User: The target is a helix-turn-helix domain-containing protein from Sinorhizobium.

Target sequence: MRRSQADKDVDATVGTNIRRFREISGISQKKLGDAIGVTFQQVQKYESGKDRISASKLVETARALGCDLNSLFAGIEIGDVTLAFPDHSTAALKLAANFDRIASSEQRAAIVLLVAALATPKNKPQLGIGPFRHWQFRDELSRSAA

Starting antibody Fv, with heavy (HC) and light (LC) chains each numbered sequentially: VH: QVQLQESGPGLVKPSETLSLTCTVSGFDIDDVFIHWVRQAPGKGLEWLGVINEQGSTTYNTPFTSRLTISVDTSKNQFSLKLSSVTAADTAVYYCARVAEINNWHWGQGTLVTVSS VL: EIVLTQSPDFQSVTPKEKVTITCRASQSVYKYLHWYQQKPDQSPKLLIKHASETLSGIPSRFSGSGSGTDFTLTINSLEAEDAATYYCQQTFYKPITFGQGTKLEIK

This is the structural model for those sequences.
Amino acid sequence: MRRSQADKDVDATVGTNIRRFREISGISQKKLGDAIGVTFQQVQKYESGKDRISASKLVETARALGCDLNSLFAGIEIGDVTLAFPDHSTAALKLAANFDRIASSEQRAAIVLLVAALATPKNKPQLGIGPFRHWQFRDELSRSAA
Amino acid sequence: QVQLQESGPGLVKPSETLSLTCTVSGFDIDDVFIHWVRQAPGKGLEWLGVINEQGSTTYNTPFTSRLTISVDTSKNQFSLKLSSVTAADTAVYYCARVAEINNWHWGQGTLVTVSS
Amino acid sequence: EIVLTQSPDFQSVTPKEKVTITCRASQSVYKYLHWYQQKPDQSPKLLIKHASETLSGIPSRFSGSGSGTDFTLTINSLEAEDAATYYCQQTFYKPITFGQGTKLEIK
Repeated sequence: MRRSQADKDVDATVGTNIRRFREISGISQKKLGDAIGVTFQQVQKYESGKDRISASKLVETARALGCDLNSLFAGIEIGDVTLAFPDHSTAALKLAANFDRIASSEQRAAIVLLVAALATPKNKPQLGIGPFRHWQFRDELSRSAA
Repeated sequence: QVQLQESGPGLVKPSETLSLTCTVSGFDIDDVFIHWVRQAPGKGLEWLGVINEQGSTTYNTPFTSRLTISVDTSKNQFSLKLSSVTAADTAVYYCARVAEINNWHWGQGTLVTVSS
Repeated sequence: EIVLTQSPDFQSVTPKEKVTITCRASQSVYKYLHWYQQKPDQSPKLLIKHASETLSGIPSRFSGSGSGTDFTLTINSLEAEDAATYYCQQTFYKPITFGQGTKLEIK
């Protein structure tokens, strides 16, 4: 089946991400191919976007490269959201780890509301918190209420 | 057991070309990324560039006009040439192989002194 | 280019004390931050990769933590053999960069 241009653009982006994370990992196309059960020529086709990679092979690829599967979709737009690598400050990671250890669901809900109330709008720097590529809750609430 | 051994002249005159080799044993060379890193005496580590298994290179920006990294697969050797050297290029030069994901195995290094 | 800033530059430490070395990246390198130990006249030795993965053969007193821009190497009971210079390295962006180093001495 012939791919549309939109499909080719997605496949090219995924391929670019595979190559990027393979090179970050420092392993050859042959080693990646061996790990996921394809030839290095097939890896070249995936990386160039000439061939579509199946979901199962993409999962195997993420495992072989030691990266999050989401990393292989970075730069792809879904609606008005562009997918990005997870990126959180050390403080945000510590907060998240402690949050899950709070036994009371009511206390967790209160913390979520407090953080939401203190958060700055999207498109402005957030001190001590890494960039998020999320729509801003305040803007979404305004649109929803309207 | 994988081994890397840098070798080179030890002393190079200013304005000349520094040439180093990295001899690699214990694996197939077609499976390797090789990085070059240098360390001036008493200073930190400076990445110079990388060559992949297909011979494609990436150089650190200050070196793009002077640096050549290459491979001779018949000899299991990687080469570094740095042209127009000055005293600022005096350093220990390392080659390093990527053995596993972000796991670099380093050679022992070779000192190159640039002096008249 | 990603600048990695280590703190402190130098520390003199009594044996068996806990040592903490920090590395701050000028922008996020995610988990792709690695720690090296270098003794005089030796090649760098990889201790920890991907922020917190300790390599085989590395003593359990070494640990790493962090993600994004802020990273920490911890030595939980310093031994005399740990006197060395420590470097962080990021591999997410090219050029690959290293911190300026932290020299540890034993009192």

None of these binders has been made or tested, so every structure and binding effect is a prediction.

The first round makes HC Q54T and HC N102Y. HC Q54 hydrogen-bonds to target Q29, and HC N102 to the backbone of target I24 and S25. Does this pair sacrifice binding strength?

Expert: Yes, predicted strength drops, and the parent stays. The binder shifts, HC T54 finds no lasting partner, and HC Y102 keeps only the backbone bond to S25. LC F92 also comes off target I24. The lost hydrogen bonds probably matter, though neither change is isolated.

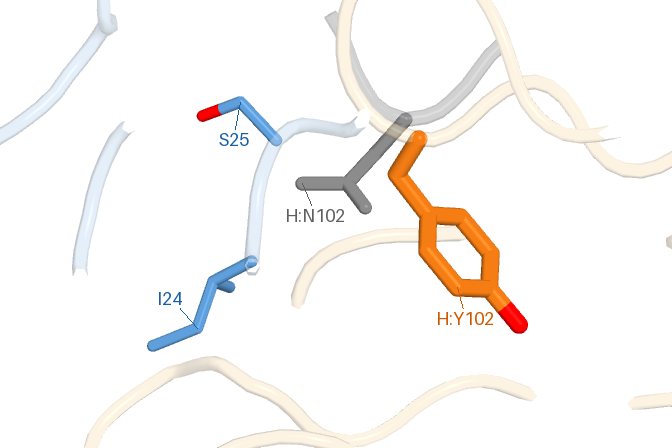
HC N102Y beside target I24 and S25, with the old side chain gray, the new one orange and target residues blue. Throughout, dashed lines are the polar contacts of just the one model drawn; the text follows the consensus of the predictions, so the two can differ.

User: LC F92 rests against target R20, F21, I24 and F85. Classify the effect of LC F92D on affinity: enhancing, neutral or detrimental?

Expert: Strongly detrimental, as predicted. No reliable bound arrangement emerges, so there are no new contacts to describe. A small, charged aspartate is probably a poor substitute for an aromatic ring on this largely hydrophobic patch.

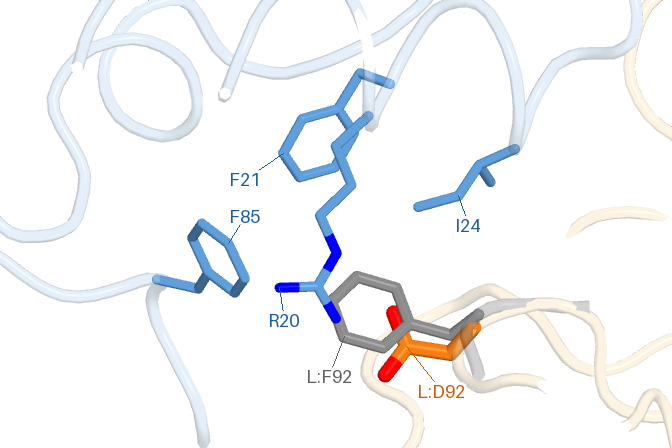
LC F92D overlaid on the parent's pose, with target R20, F21, I24 and F85.

User: LC T91 only grazes target I24. Evaluate LC T91E: better binder, worse binder or equivalent?

Expert: A far worse binder in prediction, and one that cannot be placed on the target with confidence. Glutamate would likely bury a charge beside the nonpolar I24, giving up water without gaining a partner.

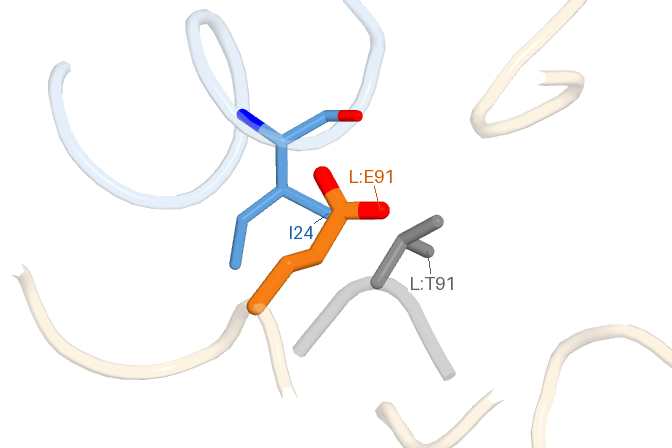
LC T91E beside target I24.

User: HC V98, in the third heavy-chain loop, lies against target G26. Does HC V98N sacrifice binding strength?

Expert: No, predicted strength improves, and this becomes the parent. The pose adjusts, HC N98 hydrogen-bonds to the backbone of target I24, and HC I101 gains a backbone bond with target S25. A target helix ends here, and an amide plausibly suits its exposed backbone groups, which valine's side chain cannot bond to.

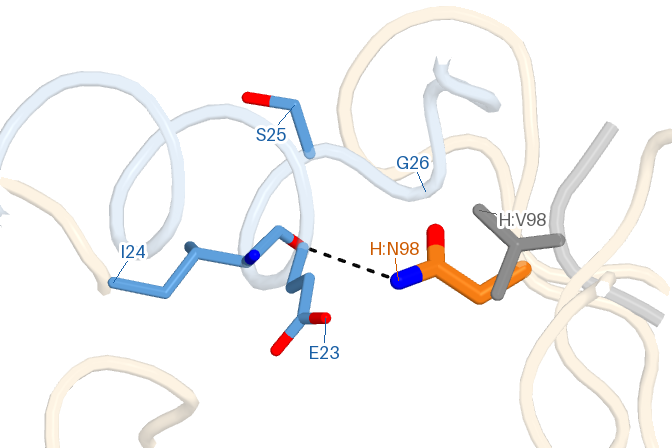
HC V98N with target E23, I24, S25 and G26, the old binder overlaid on the new pose.

User: This round combines HC T57I, HC N102I and LC K94L. HC N102 shares a backbone bond with target S25, while the other two have no stable contact. Is the effect on affinity enhancing, neutral or detrimental?

Expert: Detrimental, by prediction, so none is kept. HC I57 brushes target R138 and E140, LC L94 meets target W135, and HC I102 retains the S25 bond. However, the binder moves and HC I101 loses its own bond to S25. New contacts toward the target's C-terminus apparently do not compensate, but the blame cannot be assigned to one change.

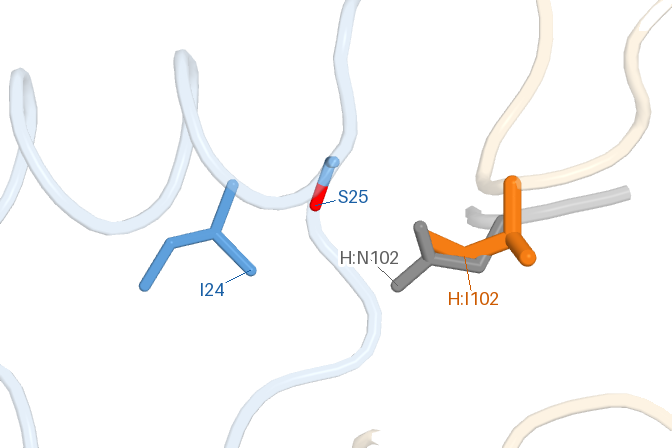
HC N102I beside target I24 and S25.

User: HC T58, in the second heavy-chain loop, has no persistent contact with the target. Does HC T58L give a better, worse or equivalent binder?

Expert: A much worse predicted binder. Leucine makes no lasting contact either, yet the pose moves. Backbone hydrogen bonds vanish from HC I101 and HC N102 to target S25, and from LC F92 to target R20. The effect seems indirect, and contacts at the changed position do not explain it.

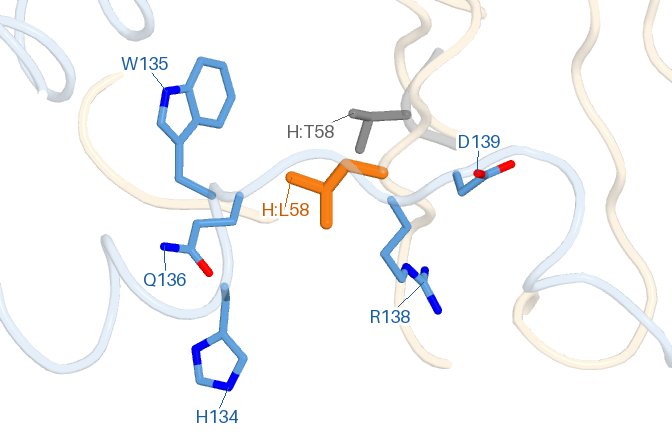
HC T58L with target H134, W135, Q136, R138 and D139.

User: HC F33 sits against target E23, G26 and I27. Does HC F33Y sacrifice binding strength?

Expert: Yes, a large loss is predicted. Tyrosine hydrogen-bonds to target R22 and still covers G26 and I27, but leaves E23. In the altered pose, HC I101 loses its bond to target S25 and HC R97 approaches the likewise positive target K31. Accommodating the extra hydroxyl may disturb the fit more than its bond repays.

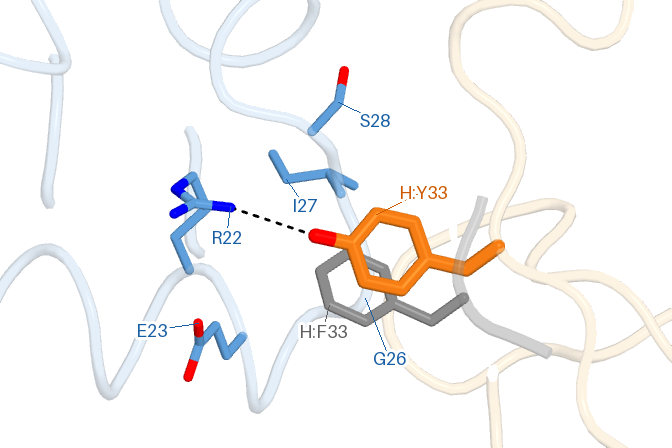
HC F33Y with target R22, E23, G26, I27 and S28.

User: HC N98 bonds to the backbone of target I24, and LC Y32 leans on target F21 and I24. Classify HC N98G with LC Y32L: enhancing, neutral or detrimental?

Expert: Severely detrimental to predicted affinity, with no trustworthy pose. Glycine removes the amide that helped earlier, and leucine replaces a broad ring at the hydrophobic patch. Either loss, or both, could be responsible.

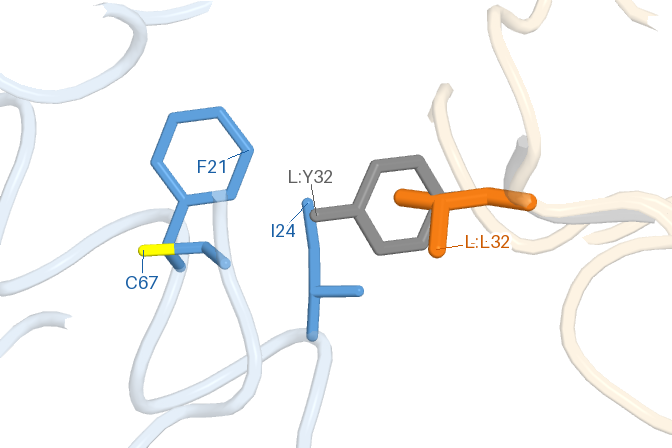
LC Y32L overlaid on the parent's pose, with target F21, I24 and C67.

User: Next come HC I51L, HC G55M and LC Y93N. Neither heavy-chain residue steadily touches the target, and LC Y93 just reaches target R20. Better binder, worse binder or equivalent?

Expert: About equivalent in prediction, so the parent is retained. HC L51 and HC M55 still lack firm contacts. LC N93 hydrogen-bonds to R20, while the pose shifts and HC N102 loses its backbone bond with target S25. Gain and loss may roughly cancel.

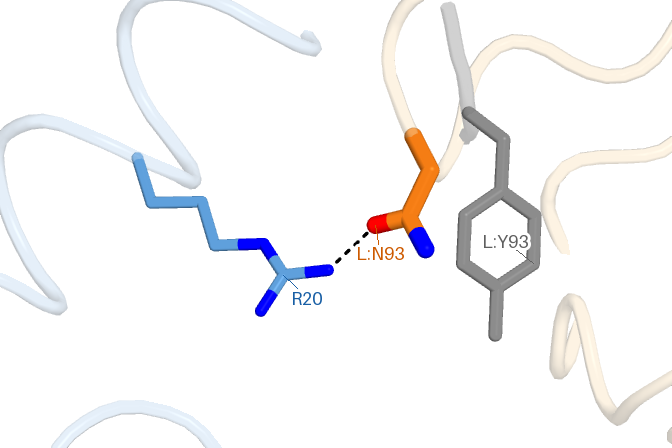
LC Y93N beside target R20.

User: HC E53 forms a salt bridge with target R22, lies against target S28 and bonds to the backbone of target Q29. HC S56 has no regular partner. Does HC E53K with HC S56M sacrifice binding strength?

Expert: Yes, computed strength falls sharply, and the bound position becomes uncertain. Reversing the charge next to R22 is the likeliest cause, since it would turn attraction into repulsion, though the methionine may contribute.

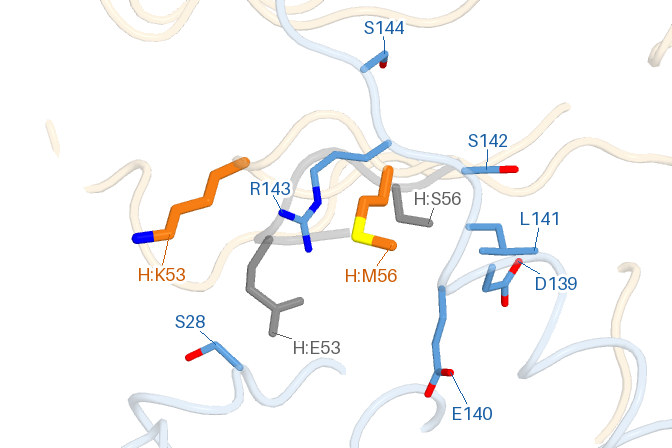
HC E53K and HC S56M overlaid on the parent's pose, with target S28 and D139 through S144.

User: HC I101 has a backbone bond with target S25 and touches target I27. LC Y30 lies across target F85, P86 and D87. Are HC I101R and LC Y30S together enhancing, neutral or detrimental?

Expert: Enhancing for predicted affinity, and both join HC V98N in the parent. HC R101 keeps the S25 bond, while LC S30 only skims P86 and D87. As the binder resettles, HC E100 packs against I27 and forms a salt bridge with target K31. That pairing may outweigh HC R97 nearing the same lysine and HC N102 losing its S25 bond. Neither change can be credited alone.

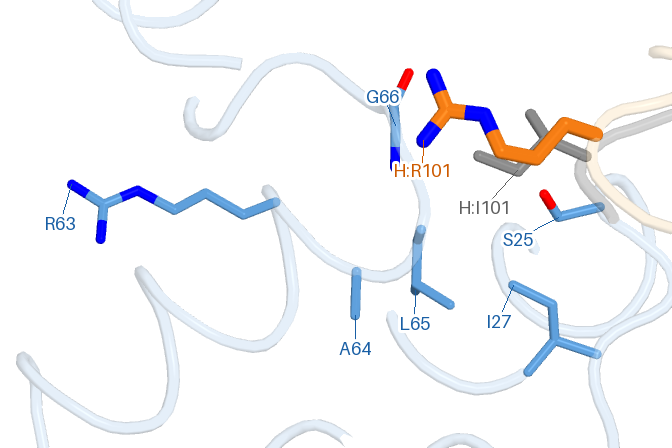
HC I101R with target S25, I27, R63, A64, L65 and G66.

User: In this parent, HC E53 still pairs with target R22 and contacts target S28 and the Q29 backbone. Evaluate HC E53D: better, worse or equivalent?

Expert: A worse binder is predicted, so the parent keeps its glutamate. Aspartate holds the same contacts, and HC N52 even gains a hydrogen bond to target E23. The shorter side chain might strain the geometry, but the contacts do not account for the decline.

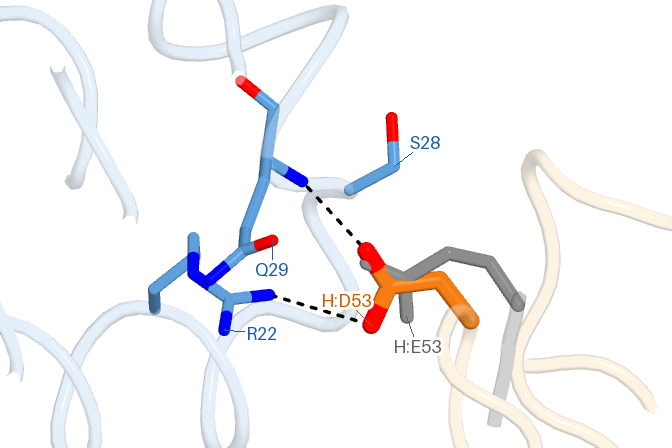
HC E53D beside target R22, S28 and Q29.

User: HC F33 covers target E23, G26 and I27, and LC Y32 covers target F21 and I24. Does HC F33N with LC Y32V sacrifice binding strength?

Expert: Yes, predicted strength is greatly reduced, and no dependable pose is found. Each chain gives up an aromatic ring, and the smaller replacements probably cannot fill the space against the target. Their separate costs are unknown.

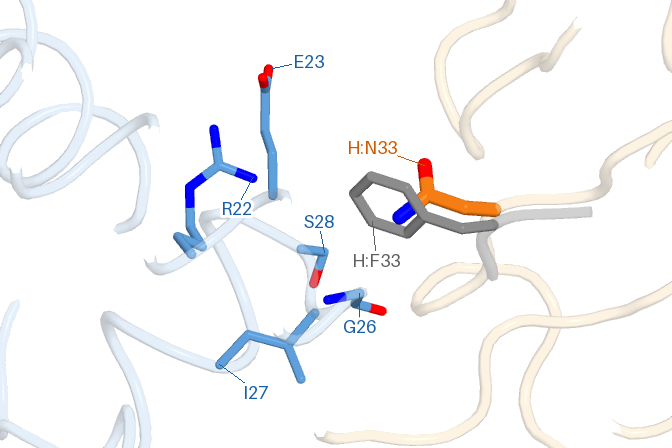
HC F33N with target R22, E23, G26, I27 and S28.

User: HC D31 hydrogen-bonds to target S28 and both touches and salt-bridges target K31. HC F33 rests on target E23, G26 and I27, and HC Q54 bonds to target Q29. How would you classify HC D31G, HC F33Y and HC Q54N together?

Expert: Detrimental to modelled affinity. HC G31 scarcely reaches S28, and HC N54 loses hold of Q29. HC Y33 bonds to target R22 and touches E23, but no longer G26 or I27. Together they likely loosen the grip on this loop and the following helix.

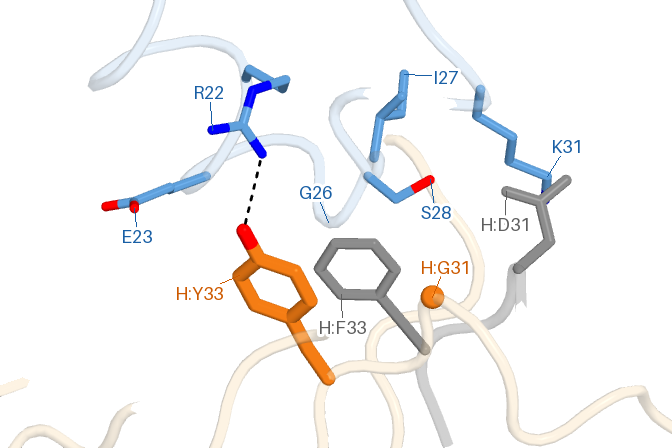
HC F33Y and HC D31G with target R22, E23, G26, I27, S28 and K31.

User: HC E53 engages target R22, S28 and Q29, while LC S30 lightly touches target P86 and D87. Evaluate HC E53D with LC S30E: better, worse or equivalent?

Expert: Far worse in predicted binding. HC D53 keeps those contacts but lies near the negative target E23, to which HC N52 again bonds. LC E30 merely grazes target S71, LC S28 loses its hydrogen bond to D87, and LC F92 leaves target F85. HC E53D alone costs less on this parent, which implicates LC S30E, perhaps through repulsion from D87.

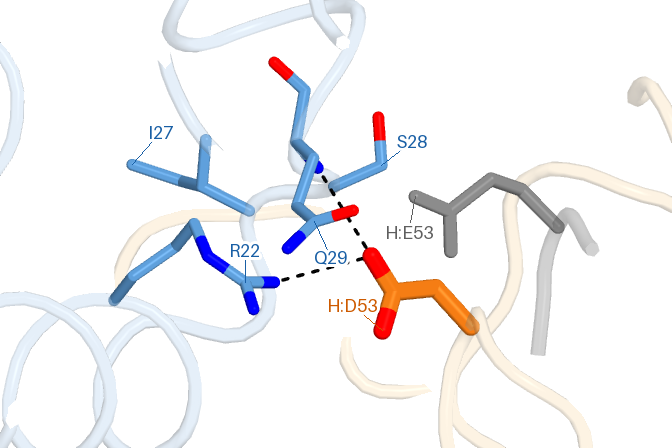
HC E53D with target R22, I27, S28 and Q29.

User: Now take HC E53D, HC E100D and LC T91I. HC E53 contacts target R22, S28 and Q29, HC E100 touches target I27 and pairs with target K31, and LC T91 grazes target I24. Does this set sacrifice binding strength?

Expert: No, predicted strength improves, and all three are carried forward. LC I91 packs against I24. HC D100 keeps the K31 salt bridge and trades the I27 contact for a backbone bond with target G26. HC D53 retains its partners, though close to the like charge of target E23.

Elsewhere, HC N52 bonds to E23, HC Q54 settles against Q29, and HC N102 regains its bond with target S25, while HC N98 stops packing against G26. Because HC E53D alone is unfavorable, the gain presumably depends on one or both of its companions.

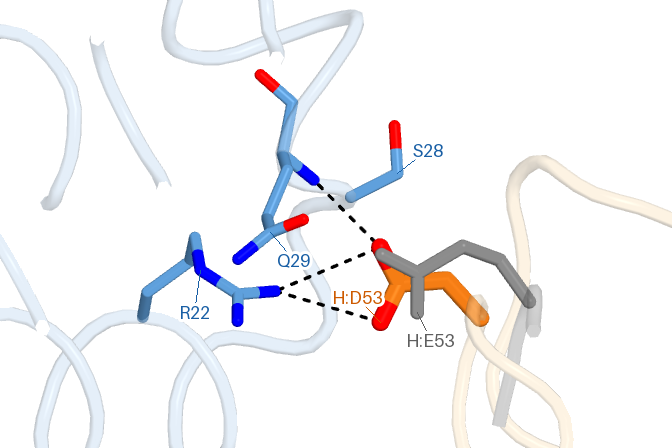
HC E53D next to target R22, S28 and Q29.

User: Which design is best overall, and what does this target want from a binder?

Expert: The design from that round is best, and is predicted to bind far better than the start. It carries HC E53D, V98N, E100D and I101R, with LC Y30S and T91I.

Its sequence: VH: QVQLQESGPGLVKPSETLSLTCTVSGFDIDDVFIHWVRQAPGKGLEWLGVINDQGSTTYNTPFTSRLTISVDTSKNQFSLKLSSVTAADTAVYYCARNADRNNWHWGQGTLVTVSS VL: EIVLTQSPDFQSVTPKEKVTITCRASQSVSKYLHWYQQKPDQSPKLLIKHASETLSGIPSRFSGSGSGTDFTLTINSLEAEDAATYYCQQIFYKPITFGQGTKLEIK

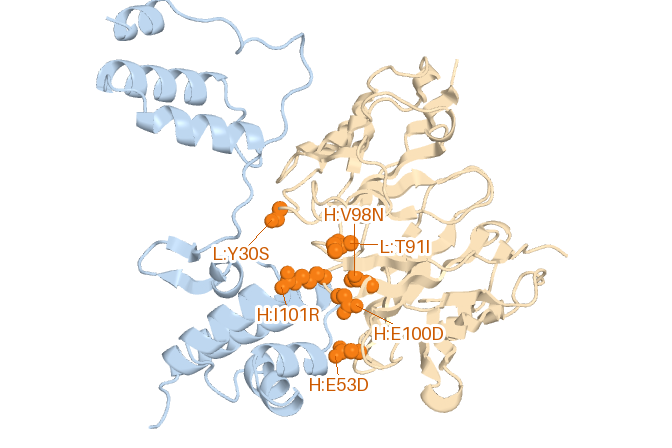
The whole final complex, with the target pale blue, the binder pale orange and side chains that differ from the start as orange spheres.

The predictions favor hydrophobic cover for the patch around target F21, I24 and F85. That means aromatic rings at LC F92 and probably LC Y32, which is only ever changed in combination, with a nonpolar neighbor such as LC I91. HC F33 does best as phenylalanine against target E23, G26 and I27.

Along the target backbone from I24 to G26, they favor hydrogen bonding. The amide of HC N98 is the only gain traced to a single change, and the backbones of HC D100, R101 and N102 extend that network. In the final model, HC R101 also reaches the backbone of target R63 and A64. Around this core, the favored design sets acidic residues at HC 53 against target R22 and HC 100 against target K31, while HC D31 and HC Q54 bond to target S28 and Q29, respectively.

The predictions disfavor acidic side chains at LC 91, LC 92 and probably LC 30, tyrosine at HC 33, and likely a positive charge at HC 53. They also argue against shrinking the central aromatic rings, or assuming that a residue without target contacts, such as HC T58, is free to change.